# Side-chain changes in a minibinder against FlgN

The starting design is a helical minibinder of 64 residues, set against the flagellar export chaperone FlgN from Pseudoalteromonas.

Target sequence: MADQTALCLQKLSQQATQLESLLEVLDKELDTLASKSGDGLKDLARTKLTLVNAVQKLDKEIATFGDETLNSSEVASKIASIRKQLELCQHKNEVNAQAARQAQLSVQQMKEILIGTPTSVTYDQGGSVRTSDSGLVRNIKA

Starting design: MSFDEAFELVEKEFKELVEEVFEKVESDPNYPFTREEAKKLLKELYDLLGGVPPARFAEKIKLN

Co-folded model of the target and the binder:
């Protein structure tokens, strides 16, 4: 009969490796914004999605272990380490999203200067269209 | 929106801005910026974005 603790730790080790790869992808995403080139960005996005799906698949598999295994000292310690890695990935992903939103805002602000258009609100943060009933009320738009 | 989608949107919007500005410079007698002033501002934006648009658009900003 297989050692359930050892099997669980093996899956956690695989997930940790996937999270390290995801951190590298997130760093490369931000470098793409700084490098003046979008080449390879679609491959990064595909790799990112593949890693997220693999992390989620392993998370479901790990969840099938019983409470005795999951609450053991060694497994619980590794889960805490994995949770910290995941929080770092989530933080880096939010930083990258924020950088993209700032770039979009900068383009819109320059458009207002050079063209005079009042369309400075970005819609990538859940825009007022999704929070209004059917109206187009945009409190910060002309 | 994913990061690659946001990057592509920024690139598209910058390209459209450059095209609209040059059209205004050429065809709108009331446009308040000279060609050189507009080119300087667009170059400053390009530099601020960290080069998100392809380099060929940066070369178009340098046109005579």

Helix 1 of the binder runs along the target, with F3 and F7 against target L33 and L41, V10 against target A103 and Q104, and L17 and V21 on a nonpolar patch formed by target M110, L114 and I115. Binder Y31 and F33 in the following loop, and L41 and L42 in helix 2, gather around target L114. Binder L45 and L49 cover target V107, and V52 in the next loop rests on target L33. All structures and outcomes here are computed, and none is measured.

## 1. D4E+V52M+P53L

The D4E+V52M+P53L mutant is predicted to bind the target better and is kept. M52 retains the contact with target L33 and also reaches target A100 and A103. L53 forms a backbone hydrogen bond with target G38, plausibly because leucine has the amide hydrogen that proline lacks. E4 trades packing on target L41 and A45 for a salt bridge with target K48, though near the like charge of target E29. No single change can be given the credit.

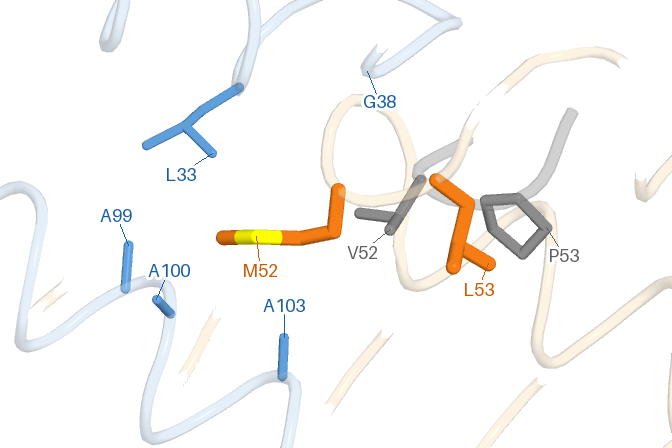
V52M and P53L beside target L33, G38, A99, A100 and A103, with old side chains gray, new ones orange and target residues blue. Here and below, any dashes link polar atoms that lie close in one sampled model; the discussion ignores those that don't recur across predictions.

## 2. F33Y

F33Y leaves the predicted stability of the complex about the same and is not kept. Either ring lies against target I113 and L114, and tyrosine adds a hydrogen bond to the backbone of target I113. That bond may only repay the cost of taking the hydroxyl out of water.

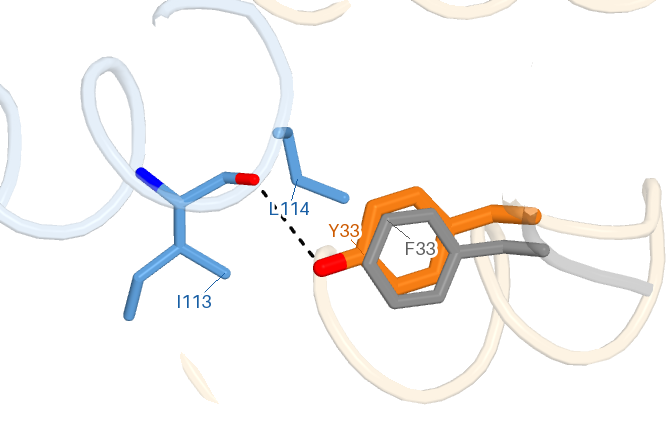
F33Y beside target I113 and L114.

## 3. L41F+G51H

L41F+G51H makes predicted binding much weaker and is dropped. Binder F41 covers target M110 and L114 as leucine did. H51 leans on target L33 but loses glycine's backbone hydrogen bond with target S35, and the binder shifts, giving up helix 1 contacts with target A97, A100 and Q104. The loop may need glycine's flexibility, although the bulkier F41 could also contribute.

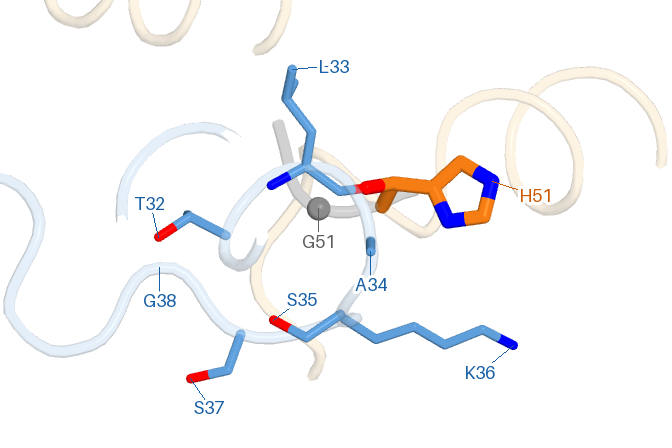
G51H beside the target stretch from T32 to G38.

## 4. L49I+G51A

Of the best design so far and the L49I+G51A mutant, the better predicted binder is by far the former, which stays. Before the changes, L49 touches target A103 and G51 bonds to the backbone of target S35. The mutant cannot be placed reliably, so its contacts are unknown. Even a methyl group at 51 may disturb the loop, or the β-branched isoleucine may suit helix 2 poorly.

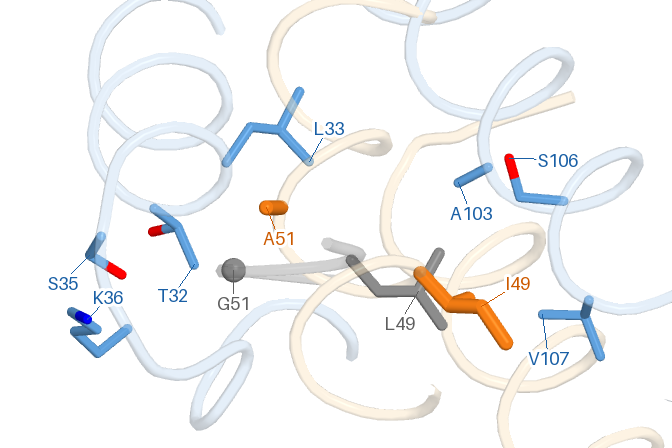
G51A and L49I laid onto the earlier pose, near target L33, S35, A103 and V107.

## 5. E4H+L53S

The E4H+L53S mutant is expected to bind worse and is dropped. H4 lies against target L41, K42 and A45 without the salt bridge to target K48, while S53 loses the backbone bond to target G38, and the binder shifts. Serine also has an amide hydrogen, so the leucine side chain may help hold the loop in position.

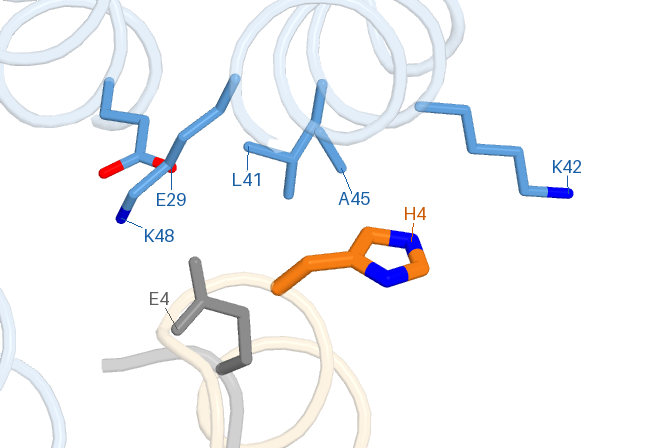
E4H among target E29, L41, K42, A45 and K48.

## 6. L17W+L45N+G51L

L17W+L45N+G51L strongly destabilizes the modelled complex and is discarded. No dependable pose emerges. Beforehand, L17 meets target M110, K111 and I115, and L45 meets target S106, V107 and M110. Crowding by tryptophan, a polar asparagine on a largely nonpolar surface and the loss of binder G51 are all plausible causes.

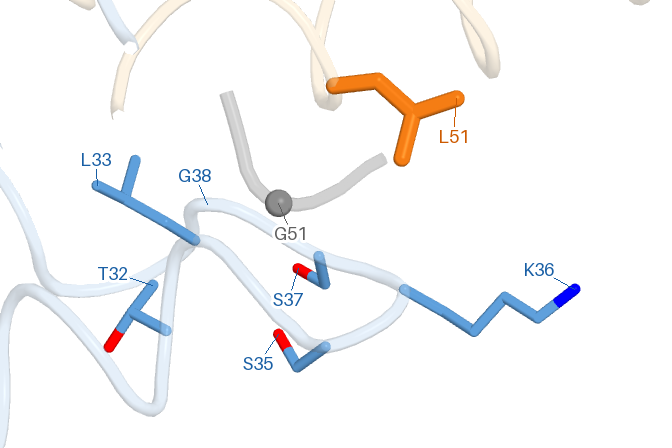
G51L laid onto the earlier pose, near target T32, L33 and S35 to G38.

## 7. F7L+K60M

F7L+K60M makes predicted binding stronger, and both changes carry forward. L7 touches target L41 and K42 as phenylalanine did, and position 60 in helix 3 has no lasting target contact with either side chain. Binder F3 gains target A45 and loses target A97, while binder A6 and E13 lose interactions with target A100 and Q104. These contacts do not clearly explain the gain.

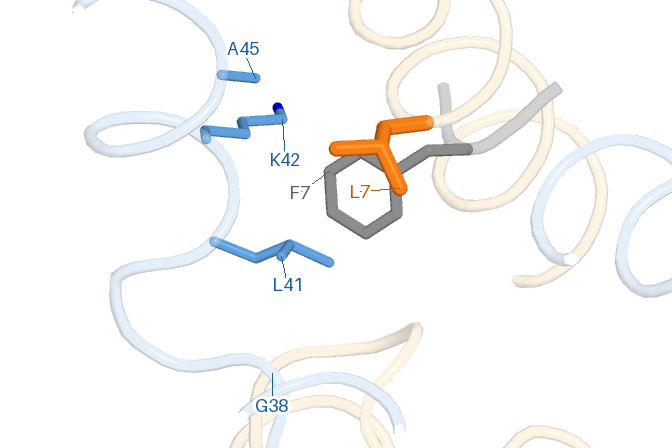
F7L beside target G38, L41, K42 and A45.

## 8. F33Y

Between the best design so far and its F33Y mutant, neither is predicted to bind better, so F33 stays. Tyrosine again preserves the ring packing and bonds to the backbone of target I113. The repeat suggests that the hydroxyl adds little here.

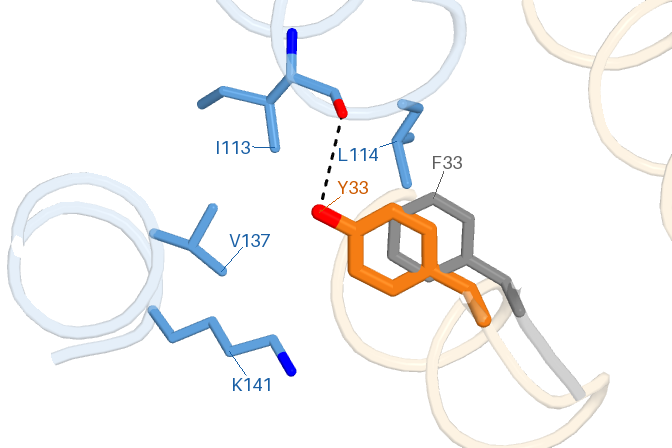
F33Y with target I113, L114, V137 and K141.

## 9. V10W+F33W

The V10W+F33W mutant is predicted to bind far worse and is dropped. V10 had fitted against target A103 and Q104, and F33 against target I113 and L114, but the mutant has no trustworthy placement. One or both sites probably lack room for an indole ring.

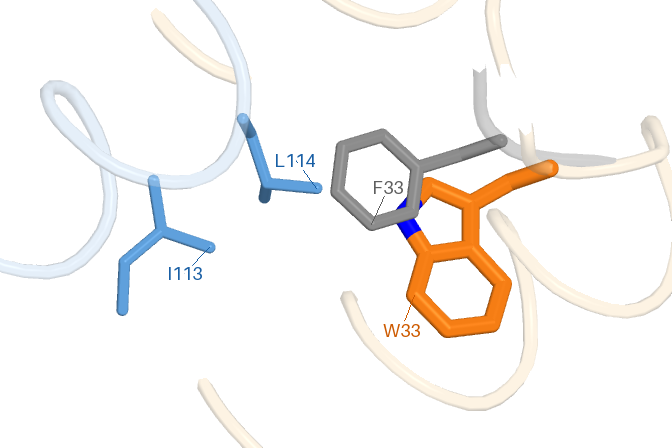
F33W laid onto the earlier pose, beside target I113 and L114.

## 10. L9V

L9V leaves the computed stability of the complex essentially unchanged and is not adopted. Both side chains reach from helix 1 to target Q104, so leucine's extra length appears unnecessary.

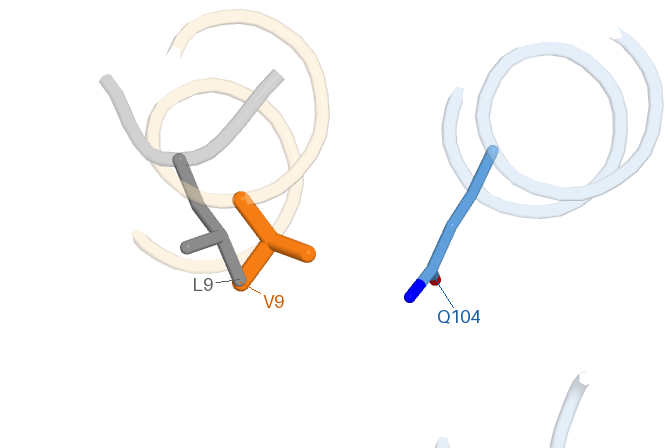
L9V beside target Q104.

## 11. F14N

F14N makes predicted binding far weaker and is rejected. F14 in helix 1 only grazes target V107, and N14 has no persistent target contact. Yet the binder shifts, and its F3, L45 and L49 lose target L41, S106 and A103, respectively. The ring probably supports the binder's own core, which a small polar side chain would do poorly.

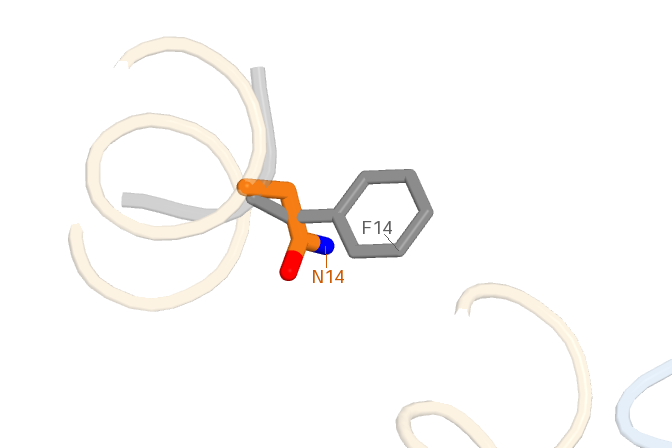
F14N with the old binder laid onto the new pose and no target residue close enough to draw.

## 12. L7F+L53F+M60K

Of the best design so far and the L7F+L53F+M60K mutant, the former is the better predicted binder and stays. F7 lies against target T32, G38 and L41, while F53 loses the backbone bond to target G38. The salt bridge from binder E11 to target K42 also goes. Two of the changes undo the favorable pair from mutant 7, so L53F cannot be blamed alone.

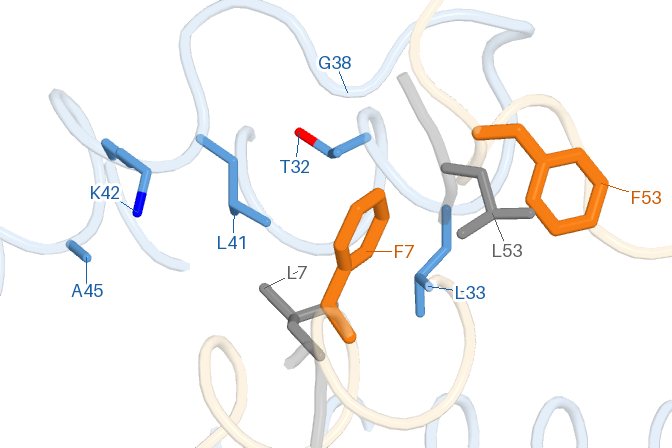
L7F and L53F with target T32, L33, G38, L41, K42 and A45.

## 13. E4T+L49M

The E4T+L49M mutant brings no predicted gain or loss and is set aside. M49 covers target A103 and V107 as leucine did, consistent with their similar size and nonpolar character. E4, which here only brushes target A45 and R46, gives way to a threonine that bonds to the backbone of target A142.

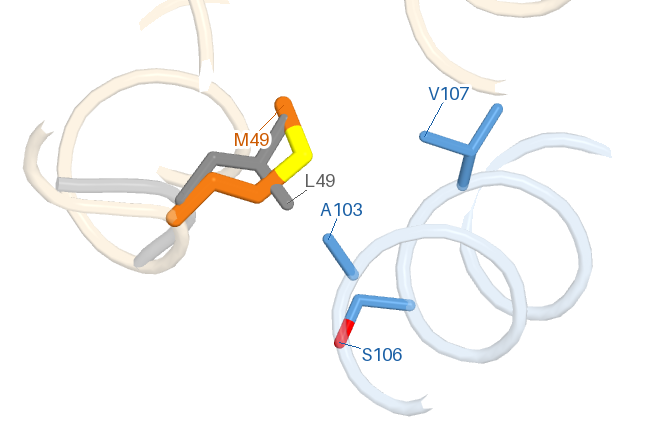
L49M beside target A103, S106 and V107.

## 14. L42V

L42V leaves the modelled complex about as stable as before and is not kept. The shorter side chain in helix 2 nearly loses touch with target L114, while binder L17 gains contact with target L114 and I115, perhaps compensating.

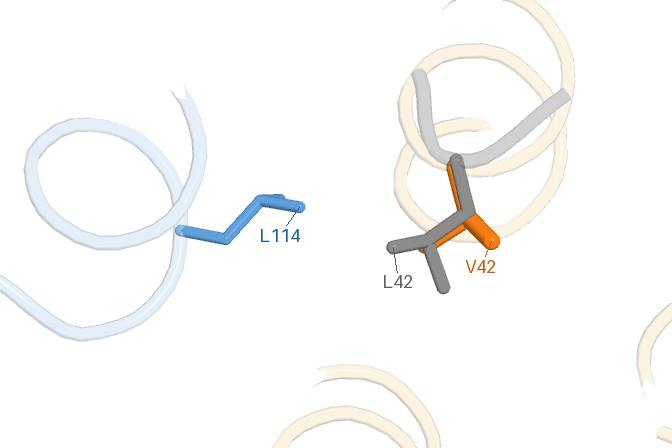
L42V beside target L114.

## 15. E13W

E13W makes predicted binding stronger and is kept. E13 in helix 1 only skims target Q104, V107 and Q108, whereas W13 settles against target Q104. Binder A6 gains a backbone hydrogen bond to that glutamine as binder L9 loses contact with it, and binder F3 regains target A97. The broad indole probably covers surface that glutamate left open.

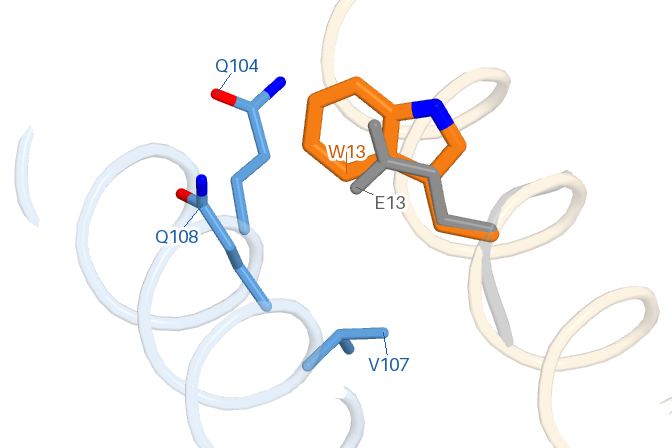
E13W beside target Q104, V107 and Q108.

## 16. A6V+E11K+F33N

Between the best design so far and the A6V+E11K+F33N mutant, the former is predicted to bind much better and is retained. V6 meets target A100 and R101 but loses the bond to target Q104. K11 cannot form the salt bridge with target K42, and N33 keeps little of the ring's packing on target I113 and L114. The binder shifts, and its F3 loses target L41, A45 and K48. Any of the changes could be responsible.

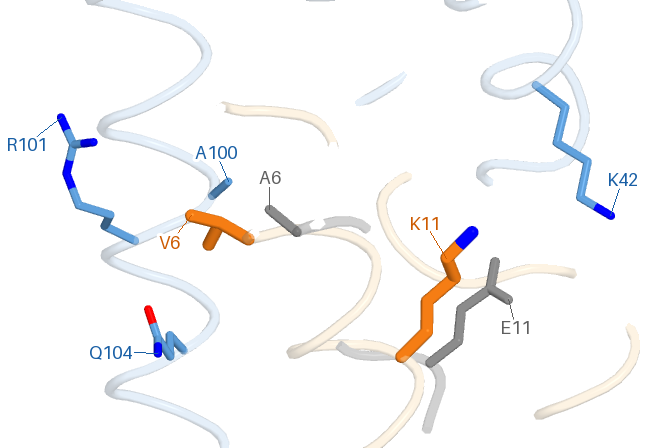
A6V and E11K with target K42, A100, R101 and Q104.

## 17. E11Q+E20H

The E11Q+E20H mutant shows no clear predicted gain or loss and is not kept. In helix 1, H20 rests on target I115 as glutamate did, and Q11 gives up the salt bridge with target K42. That bridge seems dispensable, although a renewed one between binder E4 and target K48 may offset its loss.

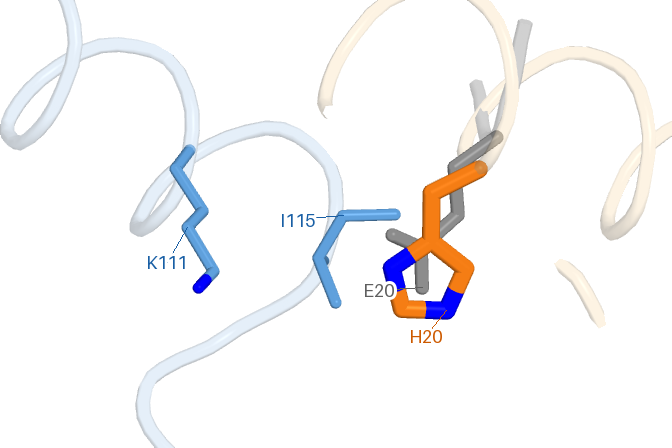
E20H beside target K111 and I115.

## The final design and what FlgN favors

The best design overall carries D4E+F7L+E13W+V52M+P53L+K60M. It is predicted to bind far better than the start, with a confidently modelled interface.

Final sequence: MSFEEALELVEKWFKELVEEVFEKVESDPNYPFTREEAKKLLKELYDLLGGMLPARFAEMIKLN

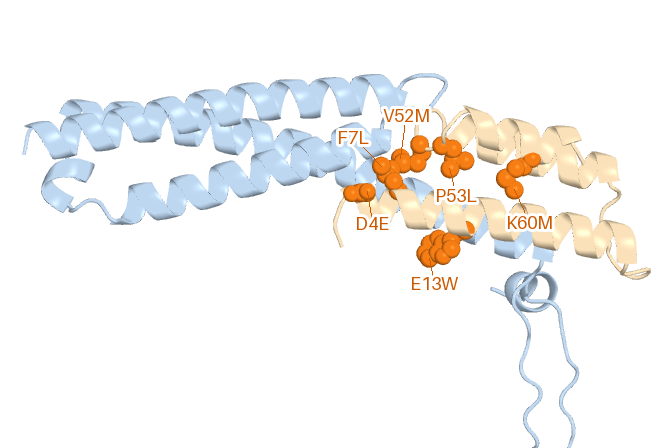
The whole final complex, with the target pale blue, the binder pale orange and side chains that differ from the start as orange spheres.

The predictions favor a long, mostly nonpolar binding face. At one end, binder F3 and L7 cover target L41, and the flexible M52 spans target L33, A99, A100 and A103. In the middle, compact V10 and aliphatic L45 and L49 line the target helix from A103 to V107, while tryptophan at binder position 13 covers target Q104 and is the only gain traced to a single change. At the other end, binder L17, V21, Y31, L41 and a phenylalanine or tyrosine at 33 surround the patch at target M110 and L114.

The predictions also favor keeping binder G51 and L53, whose backbones pair with the target between L33 and G38, and binder F14, despite its scant target contact. Conservative changes at binder positions 9 and 42 make little difference, as does an extra hydrogen bond from position 33. Asparagine at 14 is best avoided. On the less direct evidence of combined changes, so are any replacement of G51, tryptophan at 10, 17 or 33, and asparagine in place of the binder's nonpolar F33 or L45.